# Nanobody design against a Bacillales LysR substrate-binding domain-containing protein

Target sequence: MKWEEKLSRWLGTQIEVHIEDQAGLDPIAPPKKMKLEKIRISEDQDFMQMYMSEHQFLAIPLRGEEHTSLISSEHGTILRSADIAAQLVYKVHFGF

Starting nanobody, numbered sequentially along the chain: QVQLVESGGGLAQAGGSLRLSCAASGRTFSIFAMAWFRQPPGKEREFVAAGIFILNETYYADSVKGRFTISRDNAKNTVYLQMNSLKPEDTAVYYCAANFLLYSDSSEYYDYWGQGTQVTVSS

Structure prediction before any mutation:
């Protein structure tokens, strides 16, 4: 199942975006809340672009698809993407 | 820790050109969305241009489209704003801003900011 289909139930909902610095070089930035309007996979298949408007999107790396997972729990659903080379973890929270 | 420093501001005549620079340190900017904002005298900060260079994507406010160009030099970890055909209404403090792969035309979504560089365009 394509990522667009897996996440389609969350279109039109508020999401919360966390970017975690695994290198310890920067303070963890505060999470950002935004409304998810559209999802597009980049032409090279390397990024998921999560649009909040035509003028605003987050690009989440998809390289090494084994490092990208959707995790559901009693606390909601999290899309987790680890970028090992950059030492960053992107987490997008749904249904919170 | 990420630091951004703008330079290249100054005085210009209407119709003239300036090139602003934003040097990033602490991390390579290849993983950043980089943006320029400006604050005209007595007005709110407004979006000018942004680049997500790893996606080869750039964005411009309508008021500067065709006159301003955002670009980068990977070797110098620096983003540029080439400003051509300058107008008196381009007078503002220009700020460089960044976040990890998050494009927005709203300043509230950028976590890292420079101190600003003054651009003044006389008629």
């Amino acid at each position: 199942m394509k990522w667009e289909e897996k996440l389609s139930r969350w279109l039109g909902t508020q999401i919360e975006v966390h970017i975690e610095d695994q290198a310890g070089l920067d303070p963890i930035a505060p999470p950002k809340k935004m409304k998810l309007e559209k999802i597009r996979i980049s032409e090279d298949q390397d990024f998921m672009q999560m649009y909040m408007s035509e003028h605003q999107f987050l690009a989440i790396p998809l390289r090494g698809e084994e490092h990208t997972s959707l995790i559901s729990s009693e606390h909601g659903t999290i899309l987790r993407s680890a970028d090992i080379a950059a030492q960053l973890v992107y987490k997008v929270h749904f249904g919170f | 820790q990420v630091q951004l420093v703008e330079s290249g501001g100054g005085l210009a005549q209407a119709g003239g050109s300036l090139r602003l620079s934003c040097a990033a340190s602490g991390r390579t900017f290849s993983i950043f969305a980089m943006a320029w904002f400006r604050q005209p005298p007595g007005k709110e900060r407004e979006f000018v241009a942004a680049g997500i260079f790893i996606l080869n994507e750039t964005y411009y406010a309508d008021s500067v489209k065709g006159r301003f160009t955002i670009s980068r030099d990977n070797a110098k970890n620096t983003v540029y704003l080439q400003m051509n055909s300058l107008k008196p209404e381009d007078t503002a403090v220009y700020y460089c801003a960044a976040n990890f792969l998050l494009y927005s035309d709203s300043s509230e979504y950028y976590d890292y900011w420079g101190q600003g560089t003054q651009v003044t365009v006389s008629s």

All structures, and every gain, loss or unchanged result described here, were computed rather than measured.

## 1. Leu55Met

Leu55Met, in the binder's CDR2, ranked about level with the starting design, which remained the current lead. Leucine had rested against target Phe47 and Phe57. Methionine kept Phe47 but exchanged Phe57 for Gln49 and Ala59, apparently an even trade despite some lost CDR3 contacts.

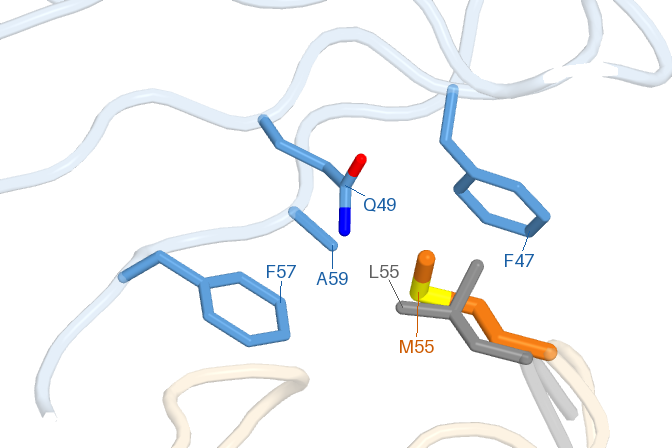
Leu55Met is shown with the old side chain in gray, the new one in orange, and target Phe47, Gln49, Phe57 and Ala59 in blue. These views use one predicted model apiece and draw its polar contacts as dashes; only those that persist from model to model count as bonds in the text.

## 2. Ile31Pro

In CDR1, Ile31Pro left predicted binding essentially unchanged. Neither residue touched the target consistently, which may explain why rigid proline was tolerated.

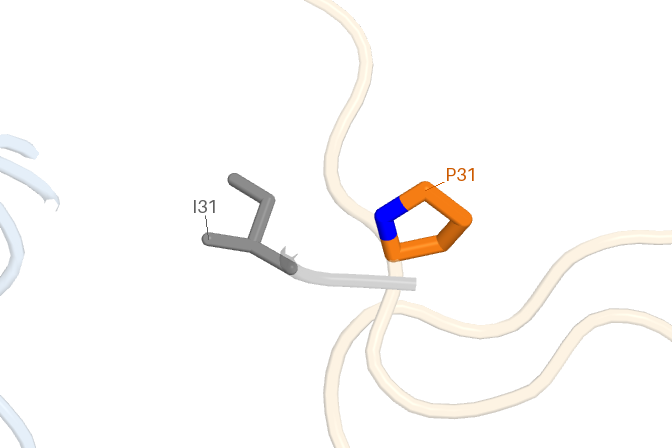
Ile31Pro is shown with the old binder overlaid on the new pose and no target residue close enough to draw.

## 3. Ser104Gln

The CDR3 mutation Ser104Gln was predicted to destabilize the complex. Serine had sat against target Gln56, whereas the glutamine design could not be placed reliably. The longer side chain may have lacked room.

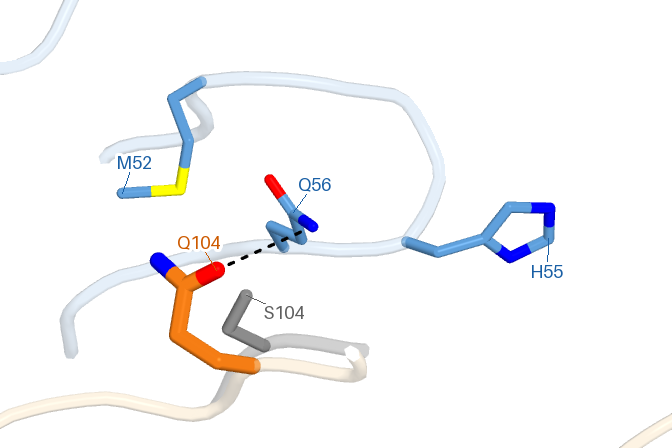
Ser104Gln appears with target Met52, His55 and Gln56.

## 4. Asn99Thr

Predicted binding held steady with Asn99Thr in CDR3. Both small polar residues only grazed target Lys32. Binder Phe100 gained contact with target Ala29, while other contacts dropped away, including the backbone hydrogen bond from binder Asp105 to target His55.

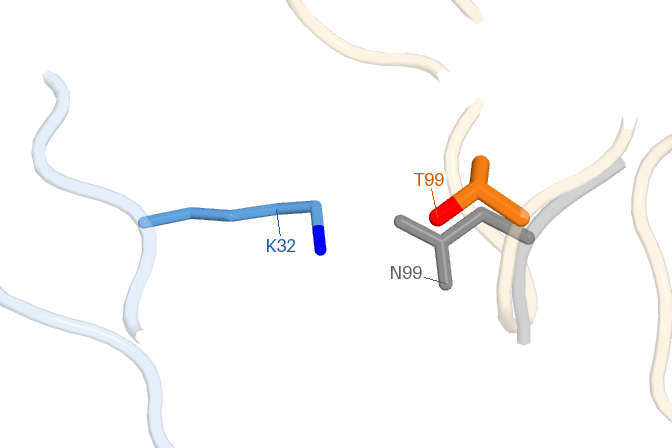
Asn99Thr is drawn beside target Lys32.

## 5. Ser104Gly

Ser104Gly ranked alongside the current lead. Without serine's side chain to lean on target Gln56, glycine merely brushed that residue and His55. Binder Tyr109 gained a hydrogen bond to target Gln56 as binder Asp105 lost its backbone bond to target His55. The serine side chain seemed dispensable.

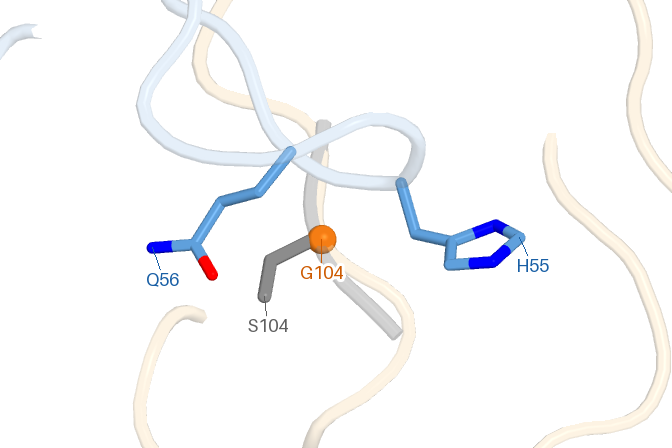
Ser104Gly is shown with target His55 and Gln56.

## 6. Ile31Met

Ile31Met had a neutral predicted effect. Where isoleucine had made no lasting contact, methionine skimmed target Pro61, Asp83, Ala86 and Tyr90, probably too lightly to bury useful surface.

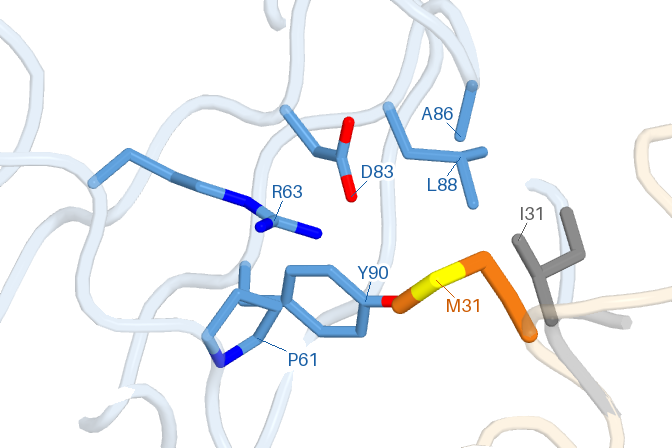
Ile31Met appears with target Pro61, Arg63, Asp83, Ala86, Leu88 and Tyr90.

## 7. Asn99Glu

Predicted binding was weaker with Asn99Glu. Asparagine had lain just within reach of target Lys32, so an acid might have formed a salt bridge, but the model settled on no dependable arrangement. Since threonine was tolerated, the added length or charge may have been responsible.

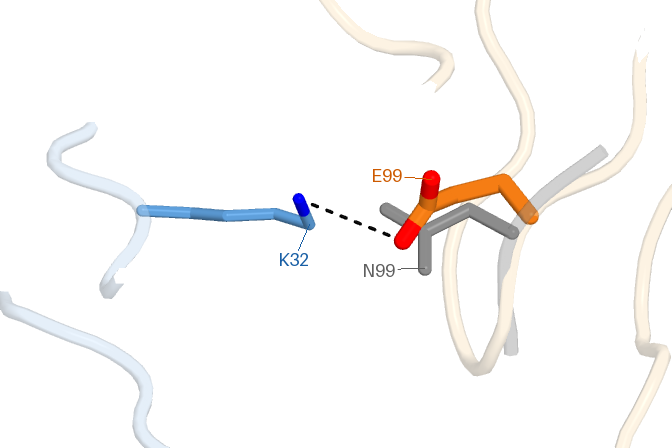
Asn99Glu is shown near target Lys32.

## 8. Ser104Asn

The Ser104Asn design ranked worse. Serine's contact with target Gln56 gave way to an uncertain binding geometry. Together with the glutamine and glycine results, this suggested that even a short amide was too bulky here.

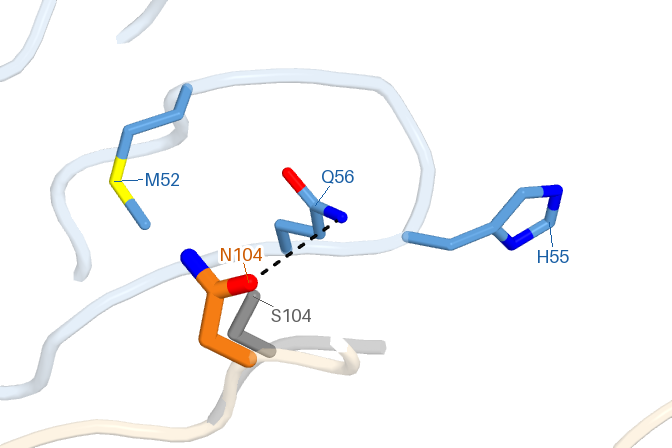
Ser104Asn is drawn with target Met52, His55 and Gln56.

## 9. Leu102Asp

Leu102Asp, in CDR3, was predicted to diminish binding. Leucine had nestled against target Met34 and Leu58, while the aspartate design yielded no trustworthy structure. A carboxylate would likely pay heavily for shedding water against these nonpolar residues.

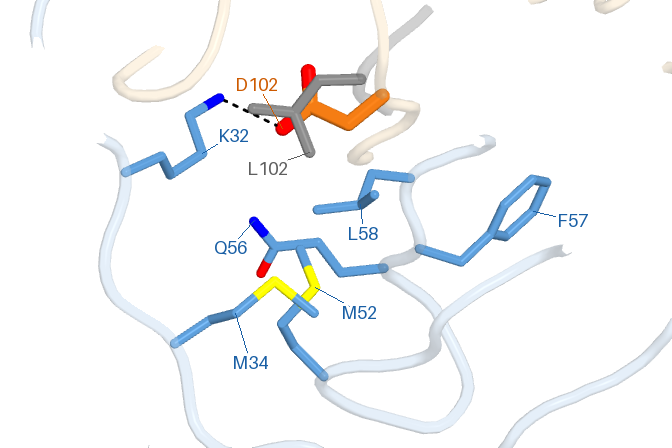
Leu102Asp appears among target Lys32, Met34, Met52, Gln56, Phe57 and Leu58.

## 10. Leu101Arg

Leu101Arg, in CDR3, was predicted to stabilize the complex greatly, and this design became the current lead. Leucine had touched target Tyr90 and formed a backbone hydrogen bond with Ala59. Arginine kept that bond, lay against target Phe47 and Ala59 instead of Tyr90, and formed a salt bridge with Asp83. Binder Leu55 also reached target Gln49. Arginine probably suited the site because its aliphatic stem preserved packing while its charged tip reached an acid that leucine could not pair with.

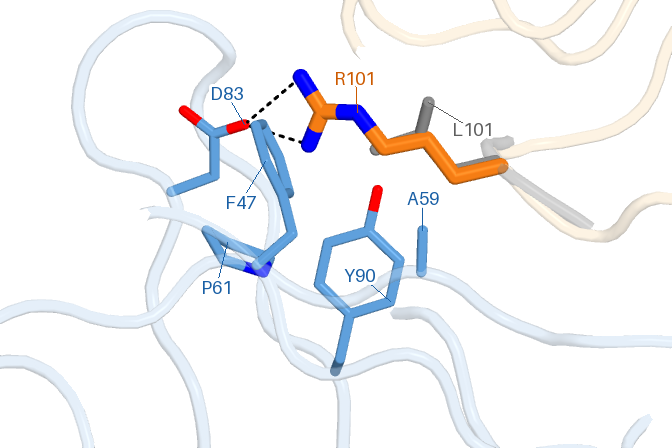
Leu101Arg is shown with target Phe47, Ala59, Pro61, Asp83 and Tyr90.

## 11. Phe100Tyr

Added to the Arg101 lead, Phe100Tyr made no appreciable difference to predicted binding and was not kept. Either ring at this CDR3 position rested on target Ile19 and Leu88, and the added hydroxyl found no hydrogen-bond partner on the target.

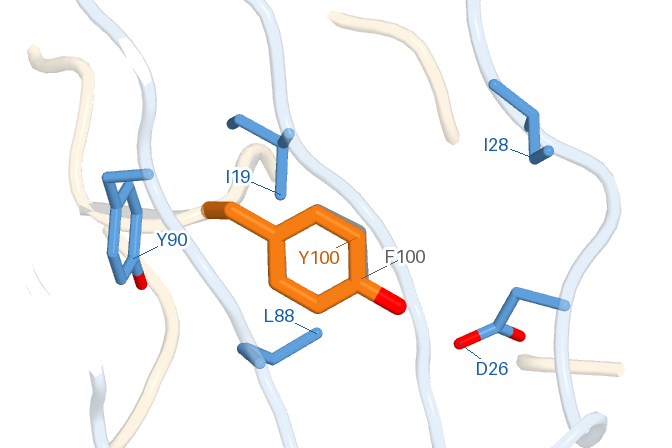
Phe100Tyr is drawn with target Ile19, Asp26, Ile28, Leu88 and Tyr90.

## 12. Leu102Ile

Leu102Ile ranked worse than the current lead. In that lead, leucine contacted target Lys32, Met34 and Leu58; isoleucine lost Met34. Neighboring binder Arg101 also shifted its packing from target Phe47 to Tyr90. Branching closer to the backbone may have fitted this version of the interface less well.

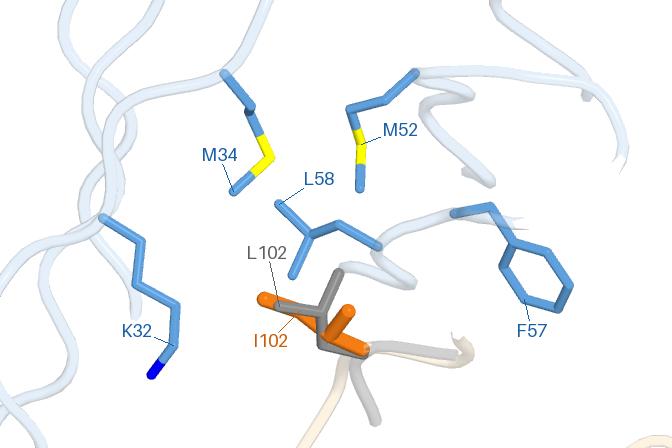
Leu102Ile appears with target Lys32, Met34, Met52, Phe57 and Leu58.

## 13. Leu102Glu

With Leu102Glu, predicted binding was far weaker. No reliable arrangement replaced leucine's packing against target Lys32, Met34 and Leu58. As with aspartate, the likely problem was a charge in a largely hydrophobic patch, despite the nearby lysine.

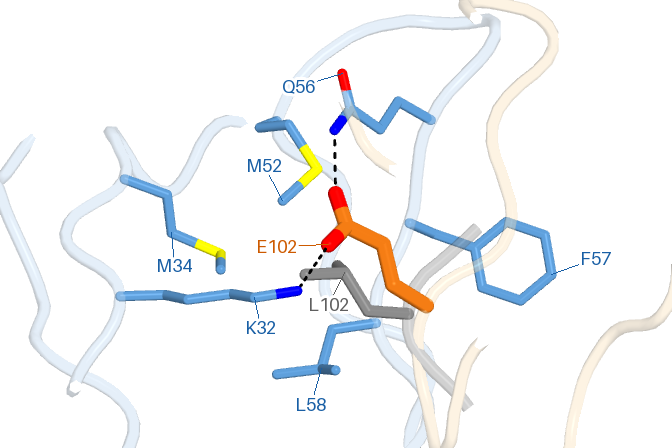
Leu102Glu is shown among target Lys32, Met34, Met52, Gln56, Phe57 and Leu58.

## 14. Arg27Leu

The CDR1 mutation Arg27Leu was predicted to destabilize the complex severely. Arginine had formed a salt bridge with target Asp21 and a hydrogen bond to the backbone of Ala86. A leucine side chain can supply neither, and the binder's placement became uncertain, suggesting that these polar contacts anchored the loop.

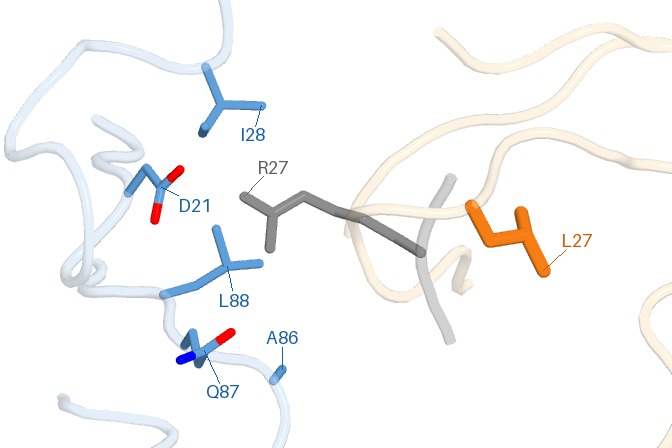
Arg27Leu is drawn with target Asp21, Ile28, Ala86, Gln87 and Leu88.

## 15. Leu55Phe

Leu55Phe was predicted to boost binding and joined Arg101 in the current lead. Phenylalanine retained leucine's contacts with target Phe47, Gln49 and Phe57 and added Ser42 and Ala59. Its broad ring plausibly matched the aromatic patch better than leucine or methionine had.

Changes elsewhere may also have mattered. Binder Ile31 met target Ala86, binder Tyr112 hydrogen-bonded to the backbone of target Ile28, and binder Arg101 traded target Phe47 for Tyr90. Binder Tyr59 and Phe100 lost contact with target Phe57 and Leu88, respectively.

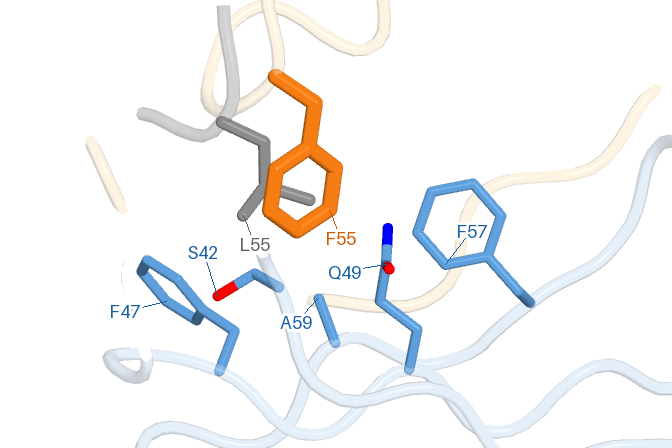
Leu55Phe appears with target Ser42, Phe47, Gln49, Phe57 and Ala59.

## 16. Tyr103Leu

Predicted binding was stronger with Tyr103Leu in CDR3, and the mutation was carried forward. Both residues lay against target Phe57 and shared a backbone hydrogen bond with it, so local contacts did not explain the gain. The smaller side chain may have let its neighbors settle: binder Glu57 reached target Phe57, and binder Phe100 and Arg101 regained target Leu88 and Phe47, respectively. Binder Phe55, however, lost target Ser42 and Gln49.

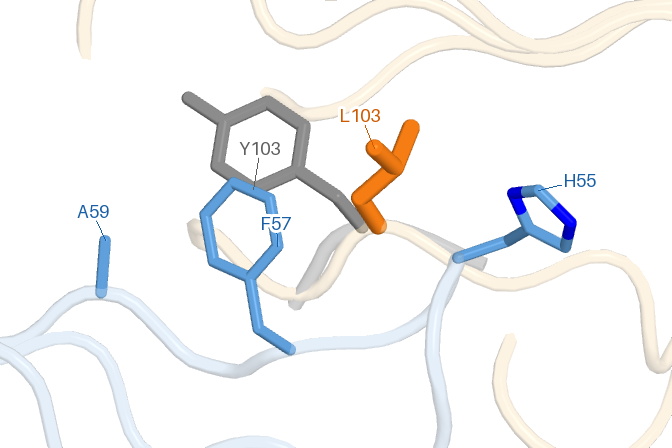
Tyr103Leu is shown with target His55, Phe57 and Ala59.

## 17. Ser104Arg

Ser104Arg ranked far worse than the current lead. Arginine preserved serine's packing and hydrogen bond with target Gln56 and also reached Met52, but binder Leu102 and Tyr109 lost their own contacts with that methionine. The large side chain may have crowded them out, consistent with only serine and glycine faring well here.

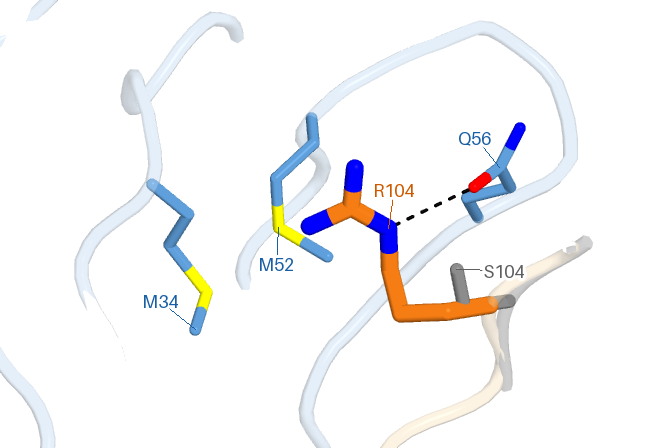
Ser104Arg is drawn with target Met34, Met52 and Gln56.

## 18. Leu102Ile

On the lead carrying Phe55, Arg101 and Leu103, Leu102Ile left predicted binding about the same and was not adopted. Isoleucine kept target Leu58 but exchanged Met34 and Met52 for Lys32, while binder Asp111 lost target Ala29. The same mutation had ranked worse in design 12, so its cost apparently depended on the surrounding residues.

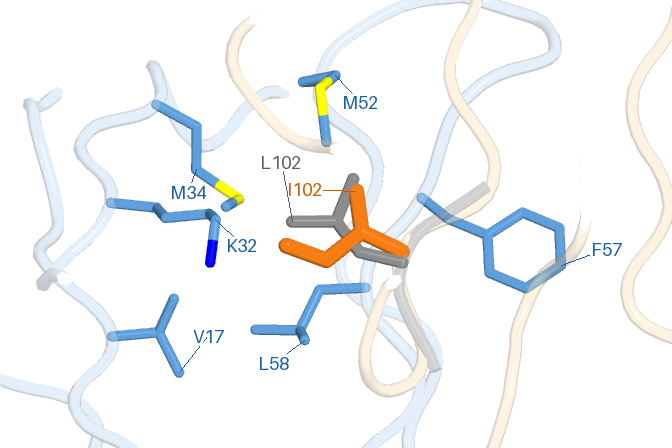
Leu102Ile appears with target Val17, Lys32, Met34, Met52, Phe57 and Leu58.

## What the predictions favored

Design 16, combining Leu55Phe, Leu101Arg and Tyr103Leu, was the best overall. It ranked far better than the starting nanobody, and its interface was modelled with confidence.

Final sequence: QVQLVESGGGLAQAGGSLRLSCAASGRTFSIFAMAWFRQPPGKEREFVAAGIFIFNETYYADSVKGRFTISRDNAKNTVYLQMNSLKPEDTAVYYCAANFRLLSDSSEYYDYWGQGTQVTVSS

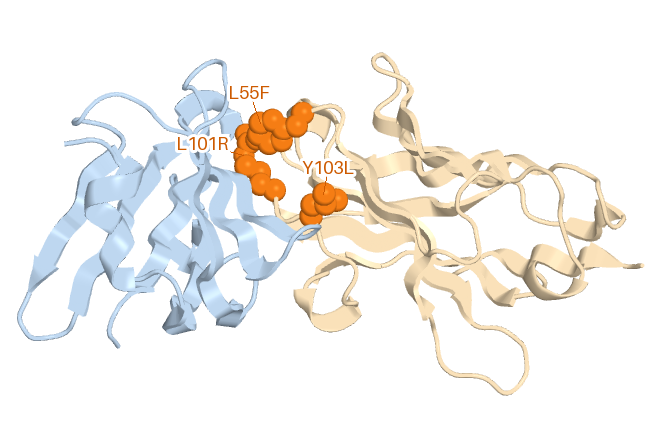
The whole final complex is shown with the target in pale blue, the binder in pale orange, and the side chains changed by Leu55Phe, Leu101Arg and Tyr103Leu as orange spheres.

The predictions favored a hydrophobic interface secured by arginines, with binder Arg27 paired to target Asp21 and binder Arg101 to target Asp83. Backbone hydrogen bonds from binder positions 101 and 103 held CDR3 along the target strand at Ala59 and Phe57.

For packing, the favored binder residues were phenylalanine at 55 against target Phe47 and Phe57, leucine at 102 against target Met34, Met52 and Leu58, and leucine over tyrosine at 103. Either phenylalanine or tyrosine served at 100, and position 31 accepted proline or methionine without predicted benefit.

The predictions argued against acids at binder positions 99 and 102, replacing Arg27 with a nonpolar residue such as leucine, and side chains larger than serine at 104.